Engineer: What is the target, and where on it is the site?

Analyst: It is a putative RNA-binding protein containing a KH domain, possibly a ribosomal protein, and the sequence may cover just one domain. The site is a mostly helical surface with neighboring loops and a short stretch of strand.

Engineer: The target sequence is: MSLTPTQRRYLRTLTHDLRPVILLGAKGATDAVAKELGNALDQHELVKIRLSGGDKDERQAQIDFLIAGTGAESIQQIGHVVVLFRRNNDDPKLALPR

The starting binder, a 125-residue nanobody, is: QVQLQESGGGTVQPGGSLKLSCSAAPERIDSFRLIGWFRQAPGQEREFVAGIASSGGSTYYADSVKGRFTISRDNAMNAVYLQMNSVKAEDTAVYYCAAISRSRRASPGDLFQYWGQGTQVTVSS

Computed backbone of the complex, before any changes:
Amino acid sequence: MSLTPTQRRYLRTLTHDLRPVILLGAKGATDAVAKELGNALDQHELVKIRLSGGDKDERQAQIDFLIAGTGAESIQQIGHVVVLFRRNNDDPKLALPR
Amino acid sequence: QVQLQESGGGTVQPGGSLKLSCSAAPERIDSFRLIGWFRQAPGQEREFVAGIASSGGSTYYADSVKGRFTISRDNAMNAVYLQMNSVKAEDTAVYYCAAISRSRRASPGDLFQYWGQGTQVTVSS
């Protein structure tokens, strides 16, 4: 189920206190990183990722792959950092507004 | 209105090979930020299979198909291909071509904007 605009706005207020949980290395967005991200999303629902270098198009391709591989949604993208969200429907972690 | 069209589906024996193709109109296949393949088996959620980015030509694969499937793009033929080798029964699914517009913004509800109608792949002995 898609996040509502209110829920997205709420999640964005949480992002500046997050520390990057996943740091992409020289290999970029790999299947191993996608699996690590899936586990982090189950544990935290809202996960900050530092992308590897490269130009803006390369960083976007990394984000696209991680989203495609995990089913997460993008909450915020600033520079080399992206925050992704995936609801843990079996064991919700964050209290989301209506 | 962008339309994606899959072709090449059919029945194949375990261990066999099949090549799927995807074309786009009116936009060309190389105009998308990412284009790739998803699949959906009966009773399962749709899952990512493989994708190819327009910039740099980077390719991405789900673990379940890595080493067996190859995605490629041929801009002259205006097509993206999924070469499926060493197929297994669990590869049986409807395969969908899907694409992300170059102008897609960072926080979409649905990242992939365009979807084909799907092509059936059946792996049976």
């Amino acid at each position: 189920m898609s996040l509502t605009p209110t829920q997205r706005r709420y999640l964005r207020t949480l992002t500046h206190d997050l520390r990057p949980v996943i740091l992409l290395g020289a290999k970029g967005a790999t299947d191993a990183v996608a699996k690590e991200l899936g586990n982090a999303l189950d544990q935290h629902e809202l996960v900050k990722i530092r992308l590897s270098g490269g130009d803006k198009d390369e960083r976007q391709a990394q984000i696209d792959f991680l989203i495609a591989g995990t089913g997460a949604e993008s909450i915020q993208q600033i520079g080399h950092v992206v925050v992704l969200f995936r609801r843990n429907n079996d064991d919700p972690k964050l209290a989301l507004p209506r | 209105q962008v339309q994606l069209q899959e072709s090449g589906g059919g029945t194949v024996q375990p261990g066999g090979s099949l090549k799927l193709s995807c074309s786009a109109a009116p936009e060309r296949i190389d105009s998308f930020r990412l284009i790739g393949w998803f699949r959906q088996a009966p009773g399962q959620e749709r899952e990512f299979v493989a994708g190819i980015a327009s910039s740099g030509g980077s390719t991405y694969y789900a673990d379940s198909v890595k080493g067996r499937f190859t995605i490629s793009r041929d801009n002259a033929m205006n097509a993206v291909y999924l070469q499926m080798n060493s197929v297994k029964a669990e590869d049986t699914a409807v395969y969908y071509c899907a694409a992300i517009s170059r102008s897609r913004r960072a926080s979409p509800g649905d990242l992939f904007q365009y979807w084909g109608q799907g092509t059936q792949v059946t792996v049976s002995s």

Numbering runs sequentially along each chain, with no antibody scheme. What does the starting interface look like?

Analyst: All structures and binding effects here are computed estimates, untested by experiment. The binder's Phe48, Tyr60, Ile100, Leu111 and Phe112 cover a helical patch made of the target's Ala61, Asp64, Phe65, Ile67 and Ala68. Binder Arg33, Asp63 and Lys66 form salt bridges with target Asp64, Lys35 and Asp31, respectively.

Engineer: Do Ala106Ser and Phe112Glu, both in CDR3, impair binding?

Analyst: Yes, predicted binding is severely impaired, and the variant has no reliable placement on the target. Binder Ala106 only grazes target Ser74 and Gln77, while Phe112 rests against target Ala68. Putting a charge against that methyl group is the likelier problem, though the pair can't be separated.

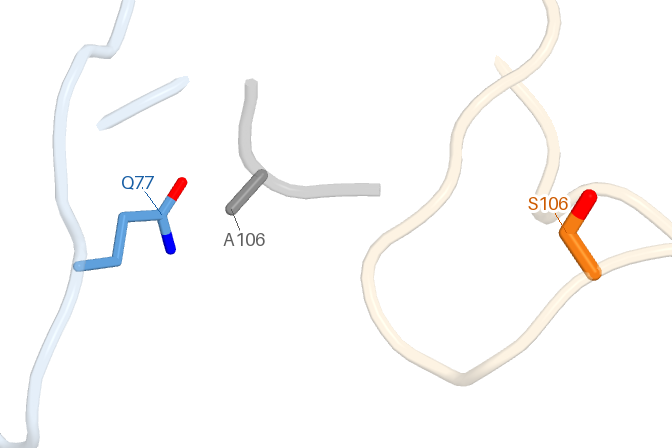
Ala106Ser near target Gln77, with the old side chain gray, the new one orange and the target blue. These views use one predicted model apiece and draw its polar contacts as dashes; the text follows the consensus of the predictions, so the two can differ.

Engineer: What do Pro108His, Leu111Pro and Phe112Glu do to affinity?

Analyst: They sharply reduce predicted affinity, leaving no dependable complex. Binder Pro108 is peripheral, but Leu111 lies against target Asp64 and Ile67, beside the Phe112 contact with target Ala68. Proline restricts the backbone and glutamate adds charge, so together they may dismantle CDR3's hydrophobic surface.

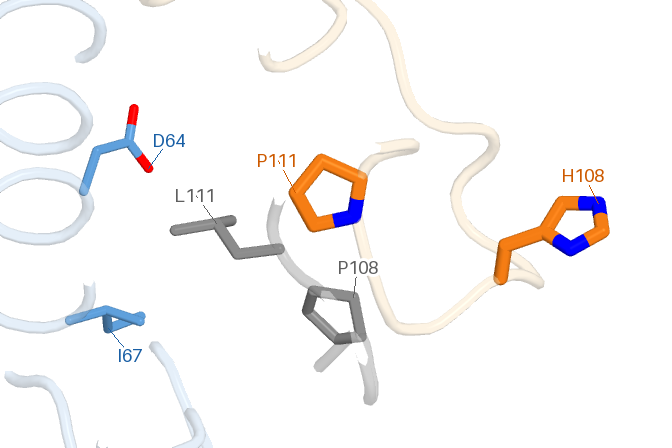
Pro108His and Leu111Pro, with target Asp64 and Ile67.

Engineer: How do Ala53Pro, Ala106Gln and Gly109Arg look for binding?

Analyst: Very poor; modeled binding deteriorates and the position becomes uncertain. The original residues are small and just brush the target: Ala53 at its Ala61, Ala106 at its Ser74 and Gln77, and Gly109 at its Arg8 and Glu73. Proline could distort CDR2, or the longer side chains could crowd the edge.

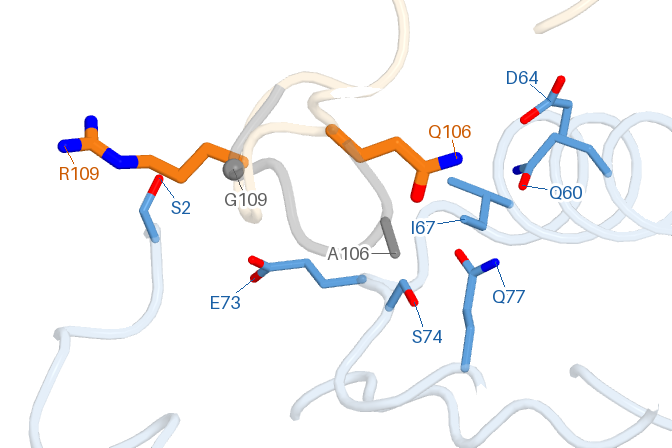
Ala106Gln and Gly109Arg, with target residues including Glu73, Ser74 and Gln77.

Engineer: How does binding shift, if at all, with Ile100Arg and Ala106His?

Analyst: The prediction shifts far downward, with no trustworthy arrangement. Binder Ile100 leans on target Asp64. Arginine might seem a natural partner for that acid, but binder Arg33 already pairs with it, so another cation may be hard to accommodate. Histidine also adds bulk near target Gln77.

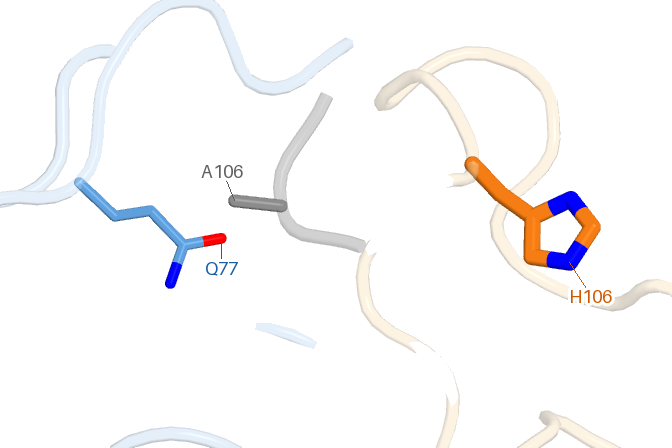
Ala106His beside target Gln77.

Engineer: Is the variant with Thr59Ile and Gln113Glu going to bind worse?

Analyst: No, it is predicted to bind better, and it becomes the best design so far. Neither position, in CDR2 or CDR3, holds a steady contact before or after. Elsewhere, binder Leu34 gains contact with target Phe65, and binder Tyr60 leaves target Ala61. The benefit may be indirect; the contacts don't explain it.

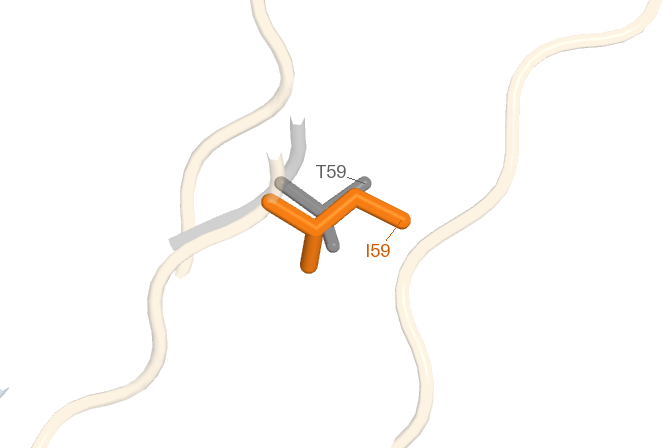
Thr59Ile, with no target residue close enough to draw.

Engineer: Building on that, do Ser55Gly and Ser58Gly make it bind better?

Analyst: No, it is expected to bind much worse, without a well-defined complex. Binder Ser55 sits against target Asp57, and Ser58 skims target Phe65. Glycines remove those side chains and allow more backbone motion, which may leave CDR2 too loose.

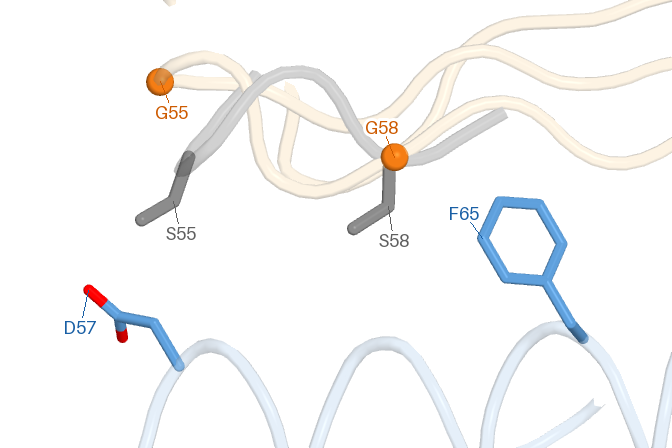
Ser55Gly and Ser58Gly, with target Asp57 and Phe65.

Engineer: Do Ser55Tyr and Tyr60Glu impair binding?

Analyst: Yes, heavily in the prediction, which finds no convincing fit. Binder Tyr60 now lies against target Thr30 and Phe65. Glutamate trades its ring for a negative charge near target Asp31, while a tyrosine at binder position 55 may be too large beside target Asp57.

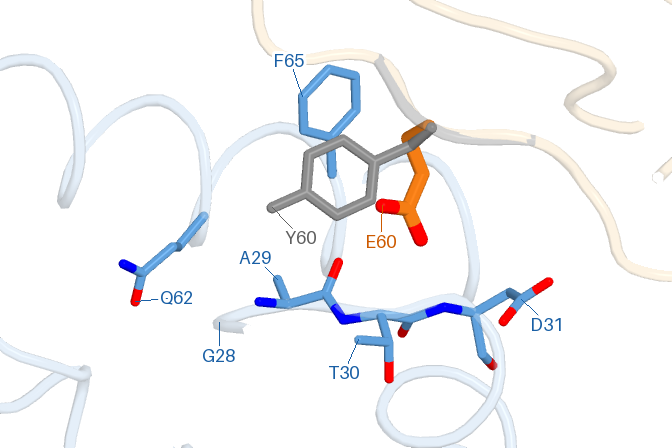
Tyr60Glu, with target residues including Thr30, Asp31 and Phe65.

Engineer: What do Gly51Phe and Ser58Thr do to affinity?

Analyst: They greatly reduce computed affinity, and the docking is uncertain. Both CDR2 residues sit just within reach of target Phe65. A phenyl ring needs far more space than glycine, and threonine adds a branch, so crowding is a plausible cause.

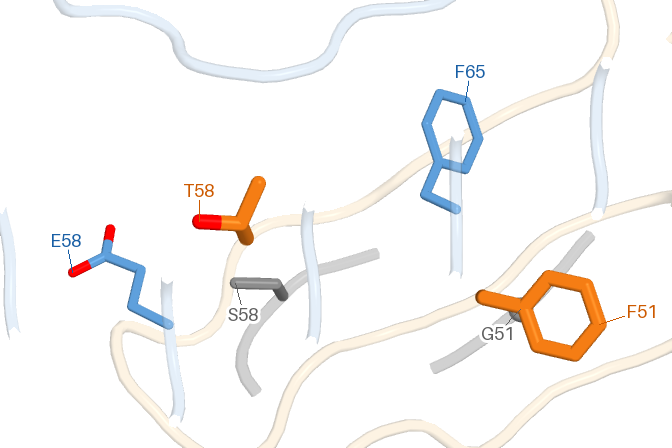
Ser58Thr and Gly51Phe, with target Glu58 and Phe65.

Engineer: How do Leu34Phe and Gly109His look for binding?

Analyst: Promising: predicted binding improves, making this the best design so far. In CDR1, Leu34 meets target Phe65, whereas Phe34 reaches target Asp64 too. Gly109 only grazes target Glu73, whereas His109 rests against target Ser2.

The binder also shifts. Its Phe38 gains target Ala68, its Phe48 gains target Gly69, and its Tyr60 regains target Ala61, while its Asp63 loses the salt bridge to target Lys35. Broader packing may outweigh that loss, but neither mutation can take sole credit.

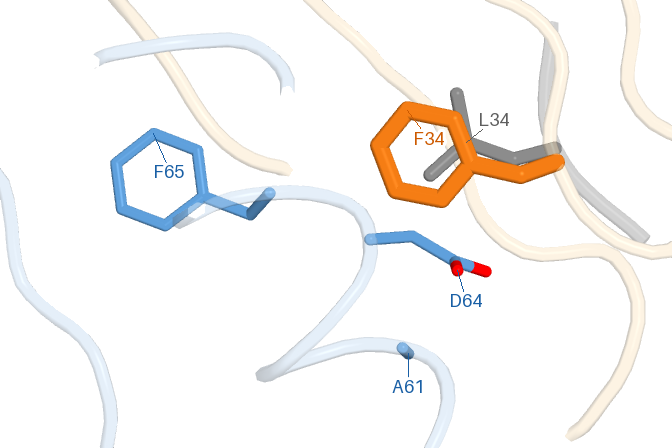
Leu34Phe, with target Ala61, Asp64 and Phe65.

Engineer: With those carried forward, how does binding shift with Ala53Val and Tyr60Lys?

Analyst: It shifts steeply downward in the model, with no settled placement. Binder Tyr60 covers target Ala61 and Phe65, and a flexible, charged lysine is probably a poor substitute for its flat ring. Valine also enlarges binder position 53, where alanine already brushes target Ala61.

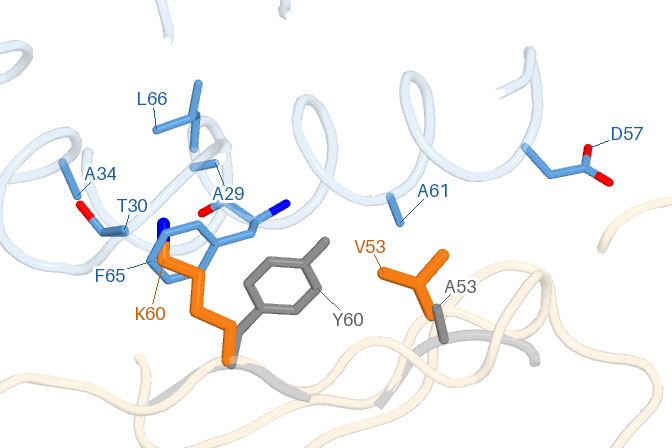
Tyr60Lys and Ala53Val, with target residues including Ala61 and Phe65.

Engineer: Is the Tyr60Met, Ala106Arg and Pro108His variant going to bind worse?

Analyst: Yes, far worse by prediction, and its orientation is unresolved. Methionine keeps a hydrophobic group for target Ala61 and Phe65 but lacks tyrosine's ring and hydroxyl. The other mutations enlarge CDR3 residues that lightly meet the target around its Ser74, so methionine may not be responsible.

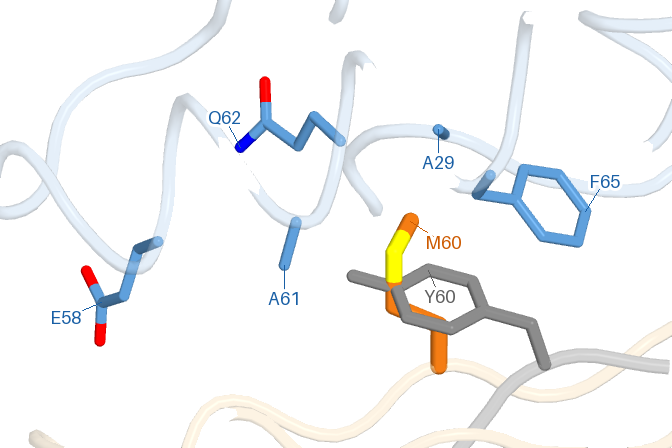
Tyr60Met, with target residues including Ala61 and Phe65.

Engineer: Do Tyr60Arg, Ser107Tyr and Leu111Thr make it bind better?

Analyst: No, modeled binding is much worse, with no credible complex. Arginine brings charge to the target's Ala61 and Phe65, and threonine offers less nonpolar surface to its Ile67 than leucine does. Tyrosine adds bulk where binder Ser107 skims target Ser74. Each could contribute.

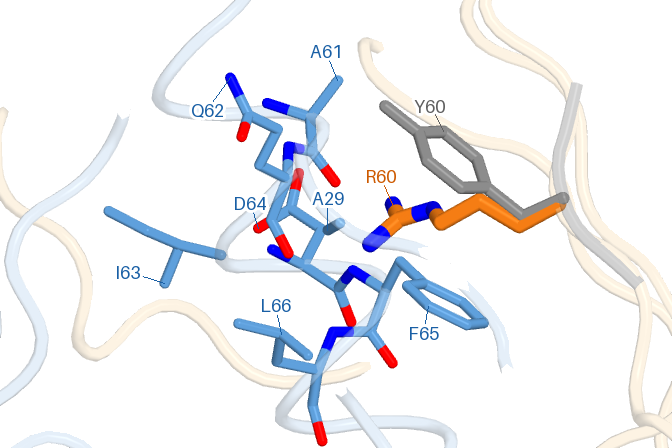
Tyr60Arg, with target residues including Ala61, Asp64 and Phe65.

Engineer: Do Ala53Gln and Ala106Asn impair binding?

Analyst: Yes, the expected impairment is large, and the binder can't be placed reliably. Both alanines make only glancing contact, Ala53 with target Ala61 and Ala106 with target Ser74 and Gln77. Such light contact needn't mean spare room: the amides may not fit, or may lack hydrogen-bond partners.

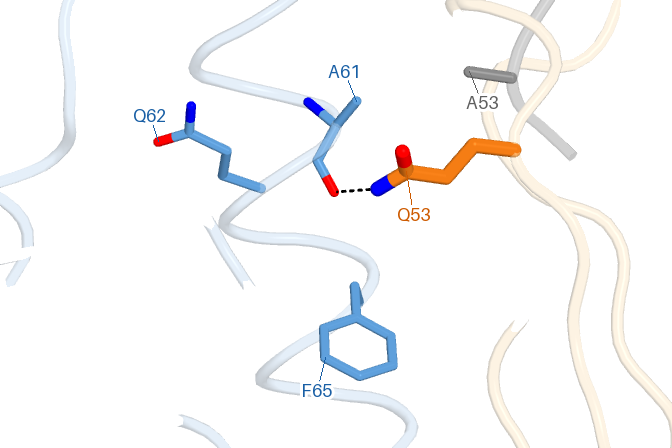
Ala53Gln, with target Ala61, Gln62 and Phe65.

Engineer: What do Arg33Thr and Phe34Ser do to affinity?

Analyst: They cut predicted affinity drastically, leaving the complex ill-defined. Binder Arg33 lies along target Gln60 and pairs with target Asp64, while Phe34 covers target Asp64 and Phe65. Short, polar replacements probably cost CDR1 both its charge pairing and its hydrophobic contact.

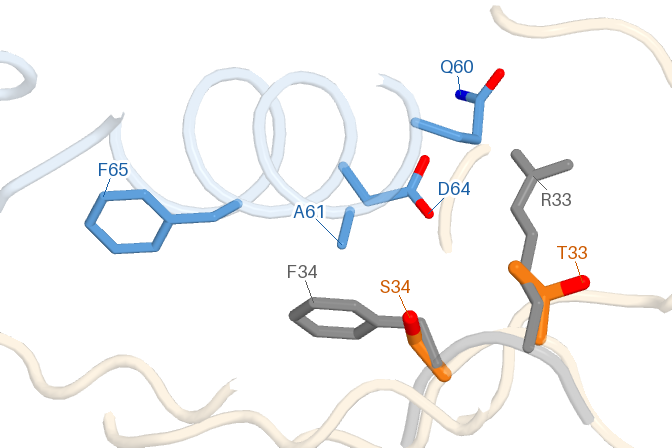
Phe34Ser and Arg33Thr, with target Gln60, Ala61, Asp64 and Phe65.

Engineer: How do Ala53Ile and Tyr60Gln look for binding?

Analyst: Very poor; computed binding deteriorates and no clear fit emerges. Glutamine is neutral, so added charge can't explain every loss involving binder Tyr60. The missing ring against target Phe65 is a common thread, though isoleucine could also crowd target Ala61.

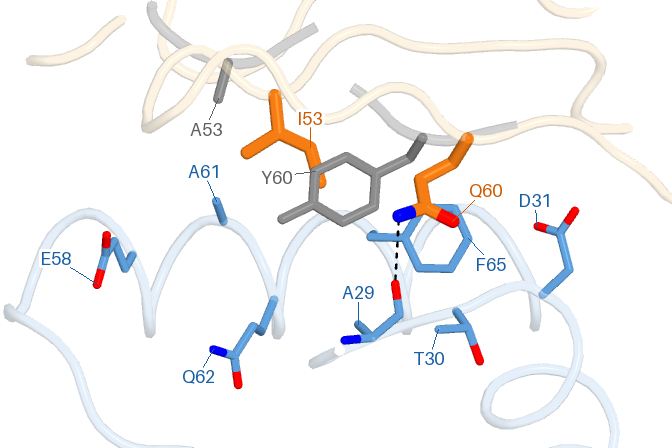
Tyr60Gln and Ala53Ile, with target residues including Ala61 and Phe65.

Engineer: How does binding shift with Phe34Leu and Pro108Leu?

Analyst: It shifts far downward in the prediction, although a bound arrangement remains. Unlike Phe34, Leu34 here loses target Phe65 and only brushes target Asp64. Leu108 grazes target Arg8 and Glu73, where proline grazed target Glu73 and Ser74. Binder Phe38 and Tyr60 also lose target Ala68 and Ala61, respectively. The central packing seems to loosen, but either mutation could be behind that.

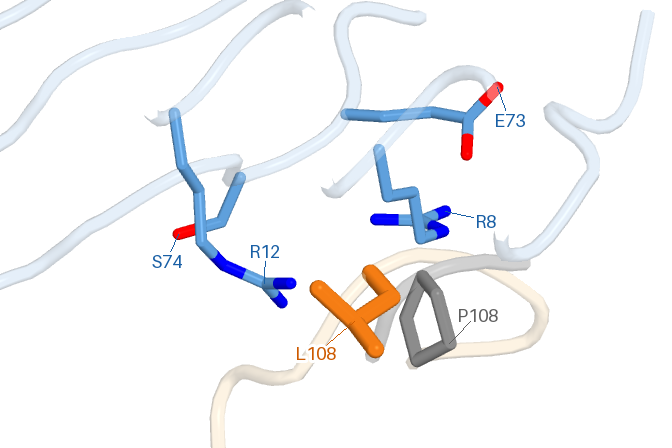
Pro108Leu, with target Arg8, Arg12, Glu73 and Ser74.

Engineer: Is the Pro108Arg and Phe112Val variant going to bind worse?

Analyst: Yes, it is expected to be much worse, with no dependable position. Valine stays hydrophobic but may be too short to cover target Ala68 as binder Phe112 does. Arginine replaces a compact proline near target Glu73, where target Arg8 could repel it.

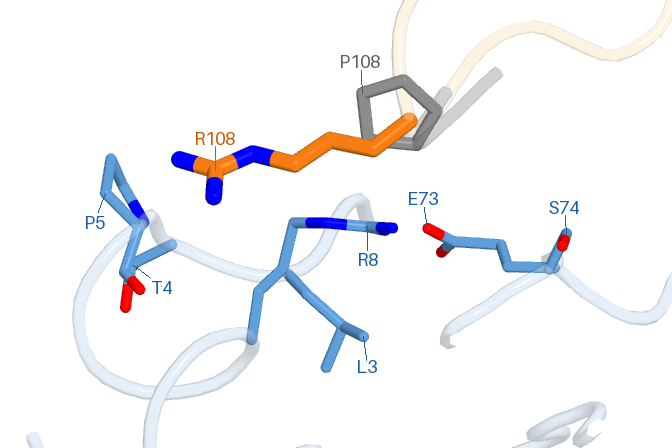
Pro108Arg, with target residues including Arg8, Glu73 and Ser74.

Engineer: Do Arg33Asn, Tyr60Arg and His109Phe make it bind better?

Analyst: No, predicted binding falls a long way, and the geometry is uncertain. Asparagine can't form the salt bridge to target Asp64, arginine removes the ring beside target Phe65, and phenylalanine offers no polar atoms to target Ser2. With all of that changing at once, the cause is unresolved.

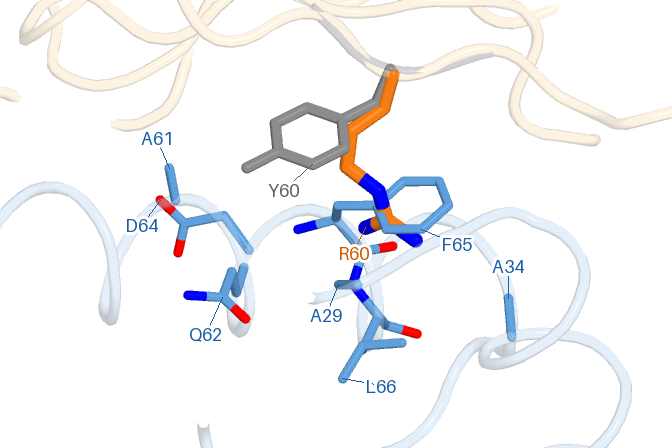
Tyr60Arg, with target residues including Ala61, Gln62 and Phe65.

Engineer: Do Phe34Leu, Ile100Val and Pro108Ser impair binding?

Analyst: No, they improve predicted binding, and this becomes the best design so far. Leu34 keeps Phe34's contacts with target Asp64 and Phe65, so leucine alone is unlikely to explain the loss seen with Pro108Leu. The shorter Val100 gives up contact with target Asp64, and Ser108 grazes target Arg8 and Glu73.

Binder Ser58 now settles against target Phe65, and binder Tyr60 moves from target Ala61 to Ala29 and Thr30. The binder loses its Phe38 contact with target Ala68 and its Lys66 salt bridge to target Asp31. Smaller side chains may let it seat differently, though no single mutation is isolated.

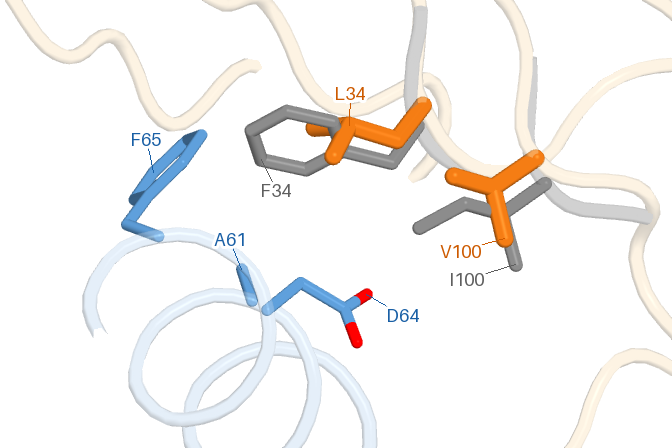
Phe34Leu and Ile100Val, with target Ala61, Asp64 and Phe65.

Engineer: Which design is best overall?

Analyst: That last variant, which has a confidently modeled interface and is predicted to bind far better than the start. It carries Thr59Ile, Ile100Val, Pro108Ser, Gly109His and Gln113Glu, with Leu34 restored.

Its sequence is: QVQLQESGGGTVQPGGSLKLSCSAAPERIDSFRLIGWFRQAPGQEREFVAGIASSGGSIYYADSVKGRFTISRDNAMNAVYLQMNSVKAEDTAVYYCAAVSRSRRASSHDLFEYWGQGTQVTVSS

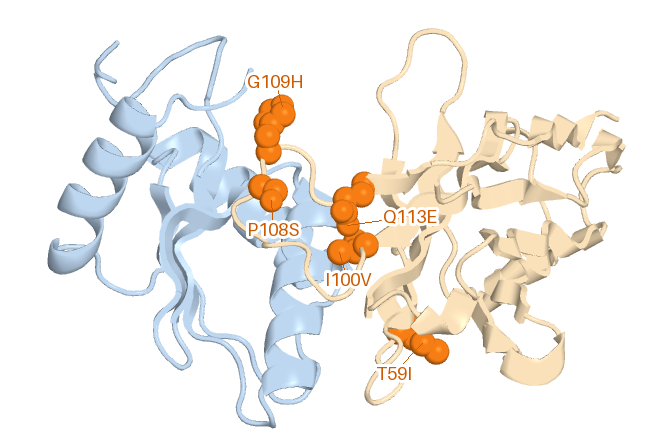
The final complex, with the target pale blue, the binder pale orange and side chains that differ from the start as orange spheres.

Engineer: So what does this target want from a binder?

Analyst: The predictions favor hydrophobic cover for its central helix. Binder Phe48, Tyr60 and either leucine or phenylalanine at position 34 surround target Phe65, while binder Leu111 and Phe112 cover target Ile67 and Ala68. Binder Arg33 supplies a long, positive side chain for target Asp64.

Around that center, they favor hydrogen bonds. Binder Ser55 bonds to target Asp57, and binder Tyr60 to target Asp31. Bonds involving backbone atoms link binder Asp63, Ala106 and Ser107 to target Asp31, Ser74 and Arg8, respectively. Binder His109 adds contact with target Ser2. The starting salt bridges to target Lys35 and Asp31 appear dispensable.

The predictions favor keeping binder positions 51, 53, 55, 58, 106 and 108 compact. They disfavor glycines in place of the CDR2 serines, and any variant that replaces binder Arg33, Tyr60, Leu111 or Phe112. Since every variant combines mutations, these are patterns across the designs, and no individual substitution is settled.